An arginine stood on a helix of our target, a nonstructural protein from Microviridae sp., offering both a positive charge and a long stem to lean on. The binder facing it was an antibody Fv, numbered here sequentially along each chain. Nothing was measured in a lab: every structure and outcome was computed.

The target: MKYVYSVFDKKAGVYCTPFVSHSDATATRDFRQAVNDPSTQVCKYASDFELFCLGAWDEDVGSLQPTASPVFVVNGMSLQEAS

The starting design, our first reference: VH: QVQLVQSGAEVKKPGSSVKVSCKASGGTFSDLDFSWVRQAPGQGLEWMGGILTFVDIANYAQKFQGRVTITADESTSTAYMELSSLRSEDTAVYYCARVDDYEHYGAMDVWGKGTTVTVSS VL: QSVLTQPPSVSAAPGQKVTISCSGSSSNIGPHAISWYQQLPGTAPKLLIYDNKKRPSGIPDRFSGSKSGTSATLGITGLQTGDEADYYCGTPLPGSLAGTVFGGGTKLTVL

Folding the sequences together gives this model.
């Protein structure tokens, strides 16, 4: 069982291309890398980007089980490193 | 191999606070995510909250919101749970557990032995 | 949040098979990975099953797990007296960082 996530761009009003991760924690680790990559818009405008869980991916049967609505995980500003 | 060593038993008066420690050995501390789970005498397991050490973000069960504080100290490889405004109903064994996201899909695969907290007048 | 329901107790004789159910009062079990924990008398819980059906290293294959819809089942075959314990199901909470909800627990008695 894995989960589908996306980063919501609050300024553009759209969800970025979704990705699969093991949990909220692992998805947060991946999102943190983008937040601290100086070449990304996510790094430059971290508070405008939010991580959401969109549903579950059942890899045993090839089934996507979406949530009723996207479920908030974390805002990009909370993941910024002080360096 | 990750091991978790908890602080010793405590006896507290109502209205006071308790801070339980959970020292981790093995692994890289910033890669360890922790949960705190309590068990009152003769009762089931109750999740209290957890922490993502790599970003220092804690989350709490609604029942404990405002009374519990979970922190981590990388320099000592120790996670802490502090419960304030203690009542007799808070008498329980308090466990820390490592959450393993990659190999065990977010299950609690390593547990401390527990810390008994007794709240009595 | 949802309450996970387990039978309060089950029993069987040595060598027999037993199953322990875990039912969601909502759809939480459906979208989430279920884990099972064994708690022997006077000890900390131990991970028995993760990701619905997987066994961690050192757990014998007579312990099995399954999930169908909003229900999960722990199966134990070849029961031994040392299997007498409390058993808990657990599932992560949606959108909760490191959050978990537990079932109420099931006491297994080996007669």
């Amino acid at each position: 069982m894995k989960y589908v996530y996306s980063v919501f761009d609050k300024k553009a009003g759209v969800y970025c291309t979704p990705f699969v991760s093991h949990s909220d924690a692992t998805a947060t680790r991946d999102f943190r890398q983008a937040v601290n990559d100086p070449s990304t818009q996510v790094c430059k405008y971290a508070s405008d980007f939010e991580l959401f869980c969109l549903g579950a991916w059942d890899e045993d049967v090839g089934s996507l089980q979406p949530t009723a609505s996207p479920v908030f995980v974390v805002n990009g500003m909370s993941l910024q490193e002080a360096s | 191999q990750v091991q978790l060593v908890q602080s010793g038993a405590e006896v507290k008066k109502p209205g006071s606070s308790v801070k339980v420690s959970c020292k981790a050995s093995g692994g890289t501390f910033s890669d360890l995510d922790f949960s705190w789970v309590r068990q009152a005498p003769g009762q089931g397991l109750e999740w209290m909250g957890g922490i993502l050490t790599f970003v220092d973000i804690a989350n709490y069960a609604q029942k404990f919101q405002g009374r519990v504080t979970i922190t981590a100290d990388e320099s000592t490889s120790t996670a802490y749970m502090e419960l304030s405004s203690l009542r007799s109903e808070d008498t329980a064994v308090y466990y820390c557990a490592r959450v393993d996201d990659y190999e065990h899909y977010g299950a609690m695969d390593v547990w401390g032995k527990g810390t008994t907290v007794t709240v009595s007048s | 949040q949802s309450v996970l329901t387990q039978p309060p107790s089950v029993s069987a004789a040595p060598g027999q098979k037993v199953t322990i159910s875990c039912s969601g009062s909502s759809s939480n079990i459906g979208p989430h990975a279920i884990s099972w924990y064994q708690q022997l008398p006077g000890t900390a819980p131990k991970l028995l099953i993760y990701d619905n059906k997987k066994r961690p290293s050192g757990i014998p294959d007579r312990f099995s797990g399954s999930k169908s819809g909003t229900s999960a089942t722990l199966g134990i075959t070849g029961l031994q007296t040392g299997d007498e314990a409390d058993y808990y199901c657990g599932t992560p909470l949606p959108g909760s960082l490191a959050g978990t909800v537990f079932g109420g627990g099931t006491k297994l008695t080996v007669l």

That arginine was the target's Arg29. Heavy-chain loops gathered around its helix, while the light chain reached the target's Met1, Tyr3, Asp24 and Asp60.

## Variant 1: H2 and L3

If I had to sum up the prediction for heavy-chain p.Val55Ile with light-chain p.Pro94Met in a word, it'd be neutral. Isoleucine rested on the target's Arg32 and Leu79, as valine had. Methionine traded proline's faint touch on target Val71 for packing against Thr67. The reference stayed.

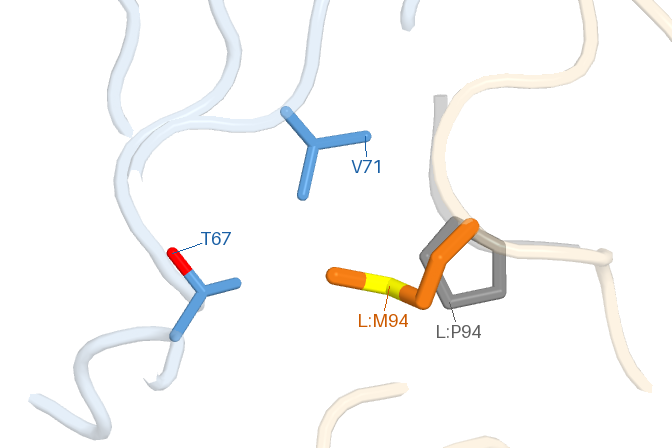
Light-chain p.Pro94Met beside target Thr67 and Val71, with the old side chain gray, the new one orange and target residues blue. In every panel, a dashed line is a polar contact in that particular model; the text follows the consensus of the predictions, so the two can differ.

## Variant 2: H1 and H3

With heavy-chain p.Asp31Asn and p.Tyr102Phe, the expected result was a loss of binding. Uncharged asparagine gave up the salt bridge to target Arg29. Phenylalanine, lacking tyrosine's hydroxyl, held the target's Thr26 but let go of His22. Either edit could have been responsible, and neither was kept.

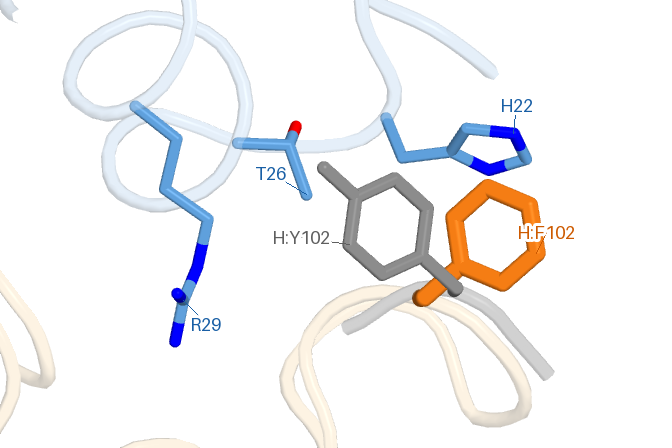
Heavy-chain p.Tyr102Phe with target His22, Thr26 and Arg29.

## Variant 3: H2 and H3

Heavy-chain p.Leu52Ile and p.Tyr102Phe weakened predicted binding. Isoleucine, branching nearer the backbone, only grazed target Ala25, where leucine had nestled. Phenylalanine lay against the target's Thr26 and Arg29, again without His22, and heavy-chain Ser30 lost its backbone hydrogen bond to Arg29. The reference stood.

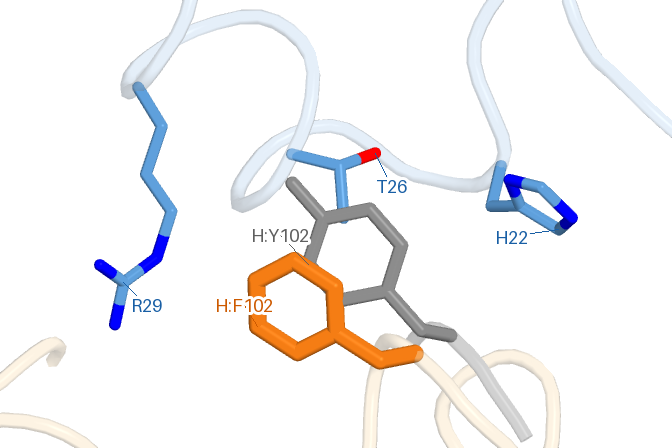
Heavy-chain p.Tyr102Phe near target His22, Thr26 and Arg29.

## Variant 4: Heavy-chain 33 and 102

The variant with heavy-chain p.Asp33Met and p.Tyr102Phe lost modelled strength against the reference and was dropped. Methionine made a nonpolar contact with target Ala25, which aspartate had hardly reached, but phenylalanine left the target's His22 and Thr26 for Arg29. The recurring edit suggested that the hydroxyl helped seat the ring.

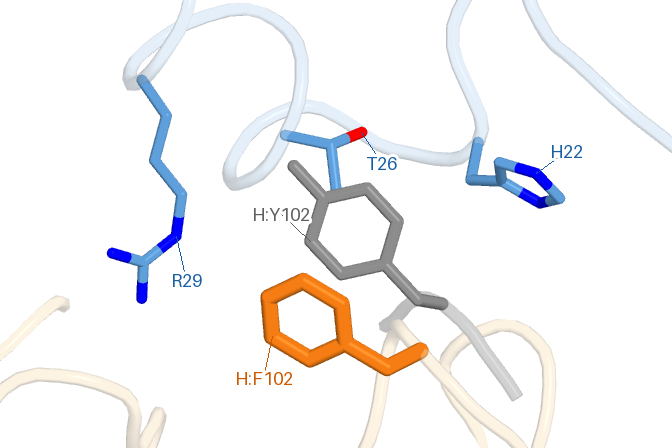
Heavy-chain p.Tyr102Phe alongside target His22, Thr26 and Arg29.

## Variant 5: H3 and L3

My word for the forecast on heavy-chain p.Tyr102His with light-chain p.Gly95Val would be worse. The smaller histidine ring merely brushed the target's Thr26 and Arg29. Glycine had skimmed target Asp24 and the Val71 to Val73 strand, whereas valine made no lasting contact, perhaps because its bulk displaced the loop. Both were discarded.

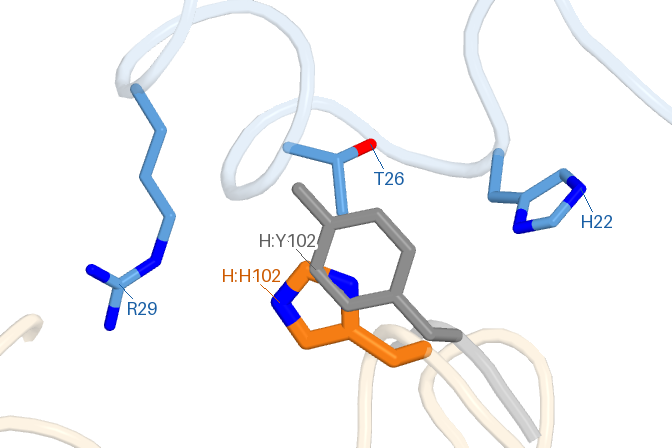
Heavy-chain p.Tyr102His with target His22, Thr26 and Arg29.

## Variant 6: The H1 aspartates

When the heavy chain took on p.Asp31Asn and p.Asp33Asn, predicted binding was about unchanged, so the reference remained. Position 33 still only grazed target Ala25, while Asp31's salt bridge and Ser30's backbone hydrogen bond to target Arg29 both vanished. That bridge therefore looked dispensable, which pointed toward the tyrosine edit in variant 2.

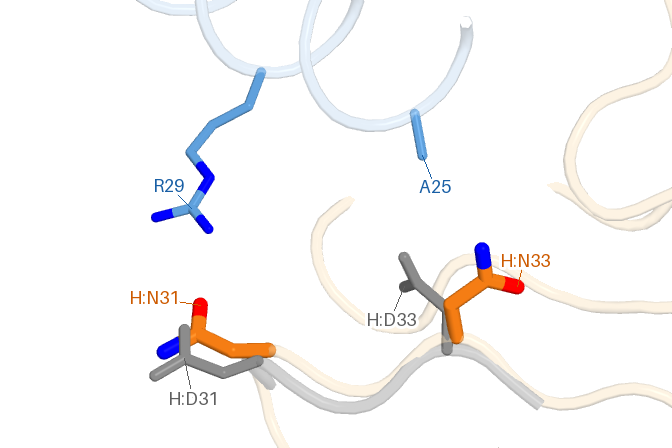
Heavy-chain p.Asp31Asn and p.Asp33Asn with target Ala25 and Arg29.

## Variant 7: The L1 loop

Light-chain p.Gly30Asn and p.His32Trp strengthened modelled binding, and this pair became the reference. Histidine had scarcely met the target's Met1 and Tyr3; tryptophan spread across Tyr3, Cys53, Gly55, Ala56 and Thr67. Small strand residues plausibly left room for its broad ring. Asparagine, like glycine, only brushed target Gln65, so tryptophan seemed the likelier contributor, though it was never tested alone. Light-chain Leu97 also gained a backbone hydrogen bond to target Asp24.

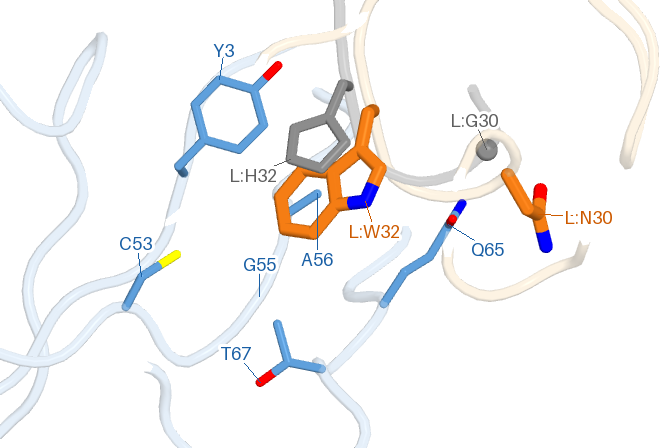
Light-chain p.His32Trp and p.Gly30Asn with target Tyr3, Cys53, Gly55, Ala56, Gln65 and Thr67.

## Variant 8: H2 and L1

The variant carrying heavy-chain p.Ile57Leu and light-chain p.Ile29Ser gained predicted strength and became the new reference. Position 57 moved from the target's polar Ser78 to its Val74, conceivably a better partner for a hydrophobic side chain. Light-chain position 29 had no stable target contact either way, so any contribution from it was unexplained.

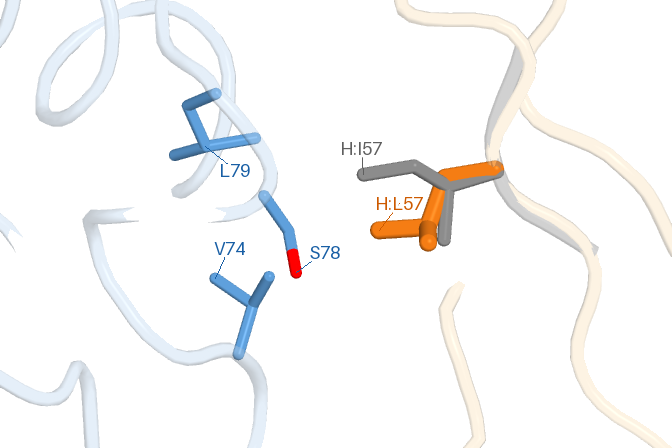
Heavy-chain p.Ile57Leu with target Val74, Ser78 and Leu79.

## Variant 9: Two serines

In a word, heavy-chain p.Ser30Lys with light-chain p.Ser29Gly was computed to be neutral. Lysine, like serine, was only marginally in touch with target Arg29, perhaps too distant for their like charges to matter. Glycine stayed clear of the target. Neither edit was carried forward.

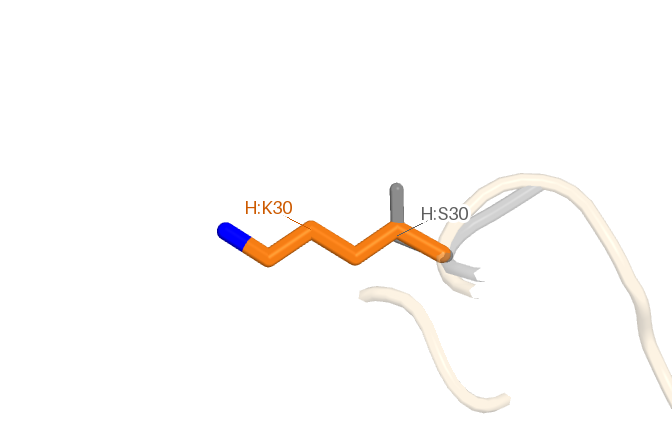
Heavy-chain p.Ser30Lys, with no target residue close enough to draw.

## Variant 10: H1 and L3

With heavy-chain p.Ser30Asn and light-chain p.Gly95Arg, the predicted result was a large loss of binding, and the reference held. Asparagine lost a faint contact with target Arg29. Glycine's backbone had been hydrogen-bonded to target Asp24; arginine gave that up and just grazed target Phe72, and light-chain Leu97 lost its Asp24 bond too. I inferred that the loop had little room for a side chain here.

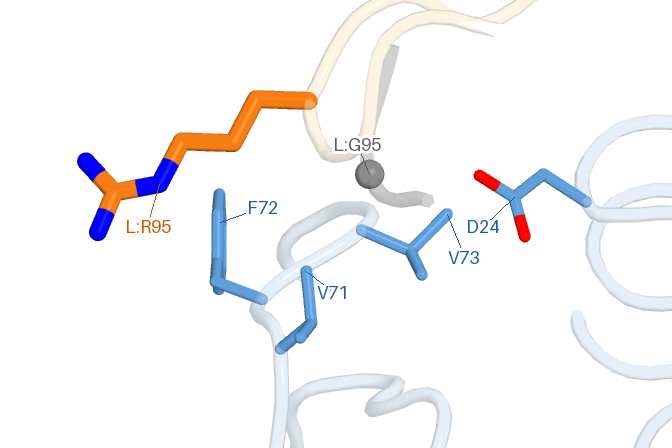
Light-chain p.Gly95Arg with target Asp24, Val71, Phe72 and Val73.

## Variant 11: Heavy-chain 105, light-chain 98

Heavy-chain p.Tyr105Pro and light-chain p.Ala98Val strengthened expected binding, giving a new reference. Proline largely surrendered tyrosine's contact with target His22, and valine, like alanine, had no steady partner. However, heavy-chain Tyr102 picked up the target's His22 and Arg29, and heavy-chain Ser30's backbone bonded to Arg29 again, although heavy-chain Leu57 left target Val74. Proline may have stiffened the loop in a useful shape.

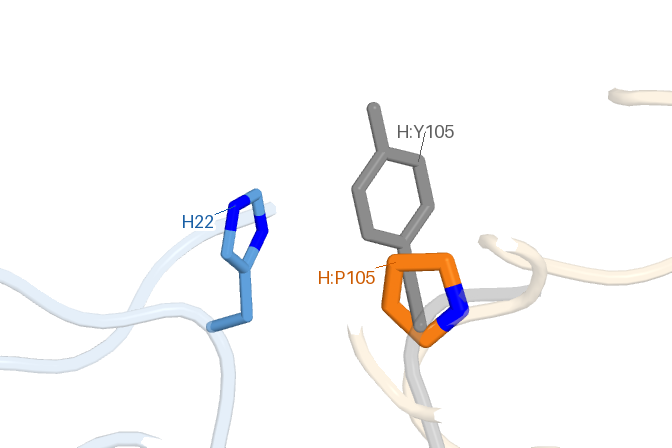
Heavy-chain p.Tyr105Pro beside target His22.

## Variant 12: Heavy-chain 102, light-chain 97

The variant with heavy-chain p.Tyr102Asp and light-chain p.Leu97Arg lost computed strength and was set aside. Arginine kept the backbone bond to target Asp24, and added packing and a hydrogen bond at target Val73. But the short aspartate abandoned the target's His22, Thr26 and Arg29, while heavy-chain Asp101 swapped target Ser23 for a salt bridge with Arg29. New polar contacts apparently could not replace the ring.

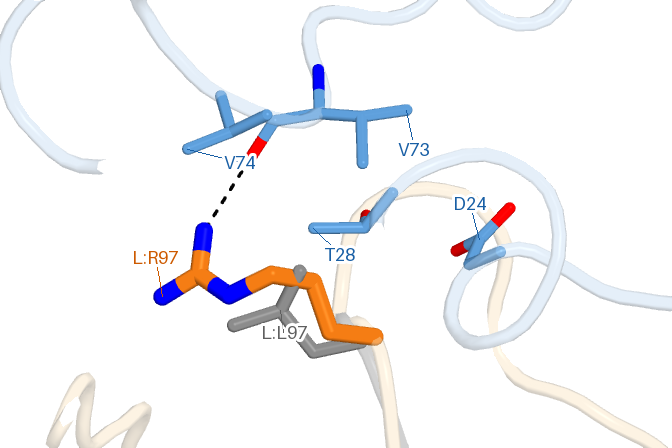
Light-chain p.Leu97Arg with target Asp24, Thr28, Val73 and Val74.

## Variant 13: The H3 and L3 loops

Summed up in a word, the prediction for heavy-chain p.Tyr102Phe with light-chain p.Leu97Ala was worse. Alanine preserved the bond to target Asp24, which came from the backbone. Phenylalanine retained only a glancing touch on target Arg29, losing His22 and Thr26, again implicating the hydroxyl. The reference was unchanged.

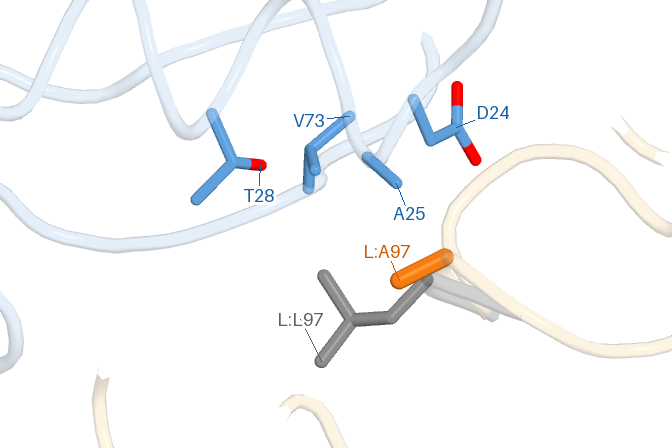
Light-chain p.Leu97Ala with target Asp24, Ala25, Thr28 and Val73.

## Variant 14: Heavy-chain 54, light-chain 96

Taking on heavy-chain p.Phe54Leu and light-chain p.Ser96Tyr brought essentially no change in modelled binding, and neither was kept. Leucine lost target Thr28 but still leaned on Arg29 and Arg32, whose stems can suit nonpolar groups. Tyrosine retained serine's backbone bond to target Asp24. A new salt bridge from heavy-chain Asp33 to target Arg29 may have offset the lost packing.

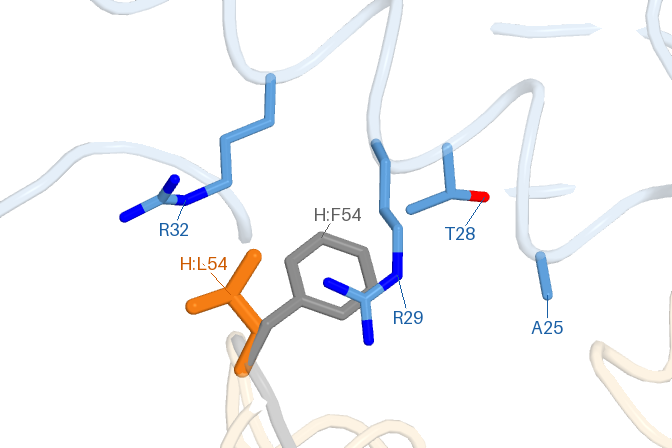
Heavy-chain p.Phe54Leu with target Ala25, Thr28, Arg29 and Arg32.

## Variant 15: Two heavy-chain rings

Heavy-chain p.Phe54His and p.Tyr102Leu weakened predicted binding, so the reference stayed. Histidine kept the same target arginines that leucine had in variant 14, likewise losing Thr28. Leucine at 102 found no lasting contact, and heavy-chain Asp101 again left target Ser23 for Arg29. The missing tyrosine seemed the likelier cause.

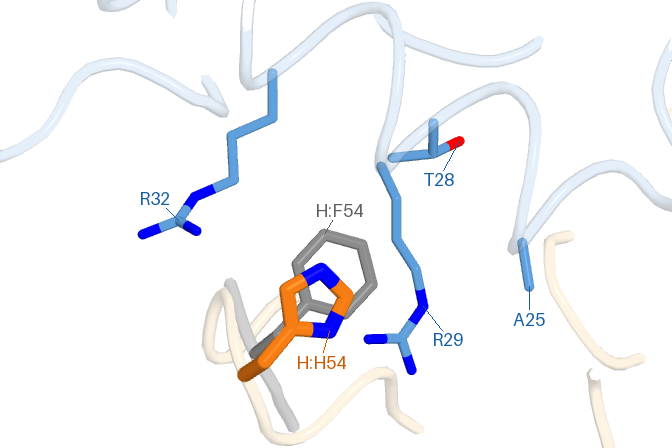
Heavy-chain p.Phe54His with target Ala25, Thr28, Arg29 and Arg32.

## Variant 16: Neighbours in L3

The light-chain p.Gly95Arg and p.Ser96Arg variant lost a great deal of expected strength and was dropped. Arg95 settled against target Val71, but both positions lost their backbone bonds to target Asp24. Heavy-chain Leu52 also came off the target's Ala25 and Thr28. Positive charge near an aspartate was apparently no substitute for backbone fit.

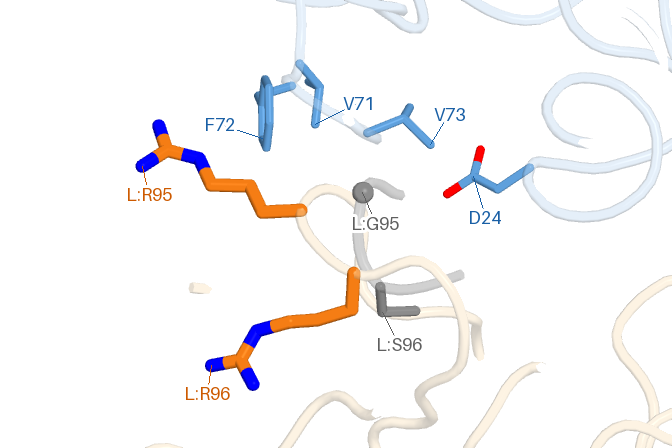
Light-chain p.Gly95Arg and p.Ser96Arg with target Asp24, Val71, Phe72 and Val73.

## Variant 17: L1 and L3

If I had to sum up light-chain p.Trp32Met with p.Gly95Arg, the prediction would be much worse. The slender methionine held target Tyr3 but lost tryptophan's reach to Gly55 and Thr67. Arginine again met target Val71, and light-chain positions 95 and 97 lost their bonds to target Asp24. Since every Arg95 variant fell steeply, methionine's share was unclear.

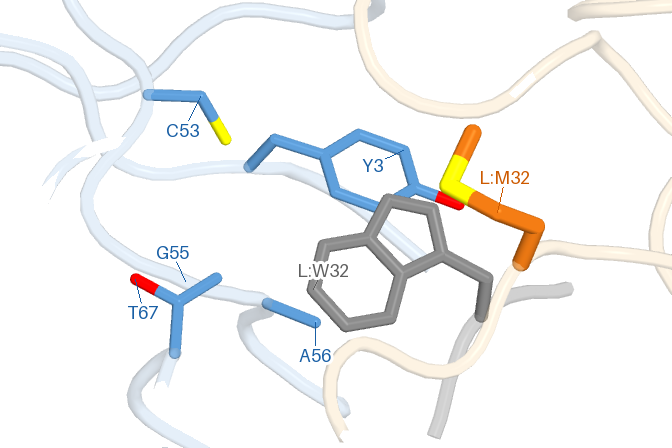
Light-chain p.Trp32Met with target Tyr3, Cys53, Gly55, Ala56 and Thr67.

## What the target wanted

Variant 11 was the overall best, with a confidently modelled interface and far better predicted binding than the start. It carried heavy-chain p.Ile57Leu and p.Tyr105Pro, and light-chain p.Ile29Ser, p.Gly30Asn, p.His32Trp and p.Ala98Val.

The final design: VH: QVQLVQSGAEVKKPGSSVKVSCKASGGTFSDLDFSWVRQAPGQGLEWMGGILTFVDLANYAQKFQGRVTITADESTSTAYMELSSLRSEDTAVYYCARVDDYEHPGAMDVWGKGTTVTVSS VL: QSVLTQPPSVSAAPGQKVTISCSGSSSNSNPWAISWYQQLPGTAPKLLIYDNKKRPSGIPDRFSGSKSGTSATLGITGLQTGDEADYYCGTPLPGSLVGTVFGGGTKLTVL

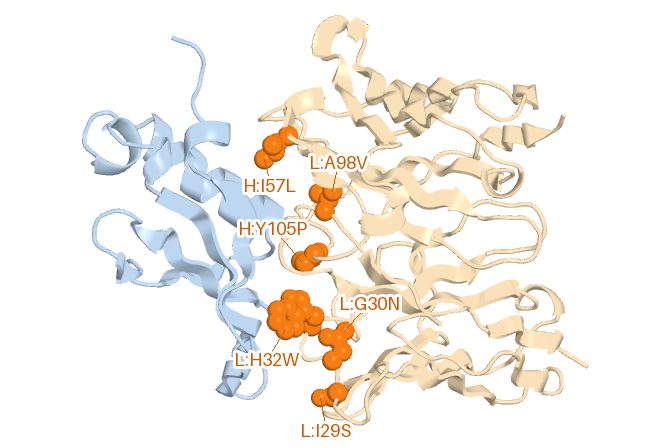
The final complex, target pale blue and binder pale orange, with side chains that differ from the start as orange spheres.

Edits always came in pairs, so these lessons were inferences. On the heavy chain, the predictions favored Tyr102 against the target's His22, Thr26 and Arg29, with Asp101 hydrogen-bonded to target Ser23. They favored nonpolar side chains at heavy-chain 52, 54 and 55 along the target's Ala25, Thr28, Arg29, Arg32 and Leu79, with some latitude at 54 and 55. Salt bridges to Arg29 looked optional.

On the light chain, they favored a broad tryptophan at 32 over the target's Tyr3, Gly55 and Thr67, and a glycine at 95 that let the backbone of 95 to 97 bond to target Asp24. Light-chain Ala33, Asp51 and Lys53, never edited, held the target's Met1, Tyr3 and Asp60. Above all, the predictions favored avoiding any tested replacement for heavy-chain Tyr102, even phenylalanine, and any bulk at light-chain 95, especially arginine.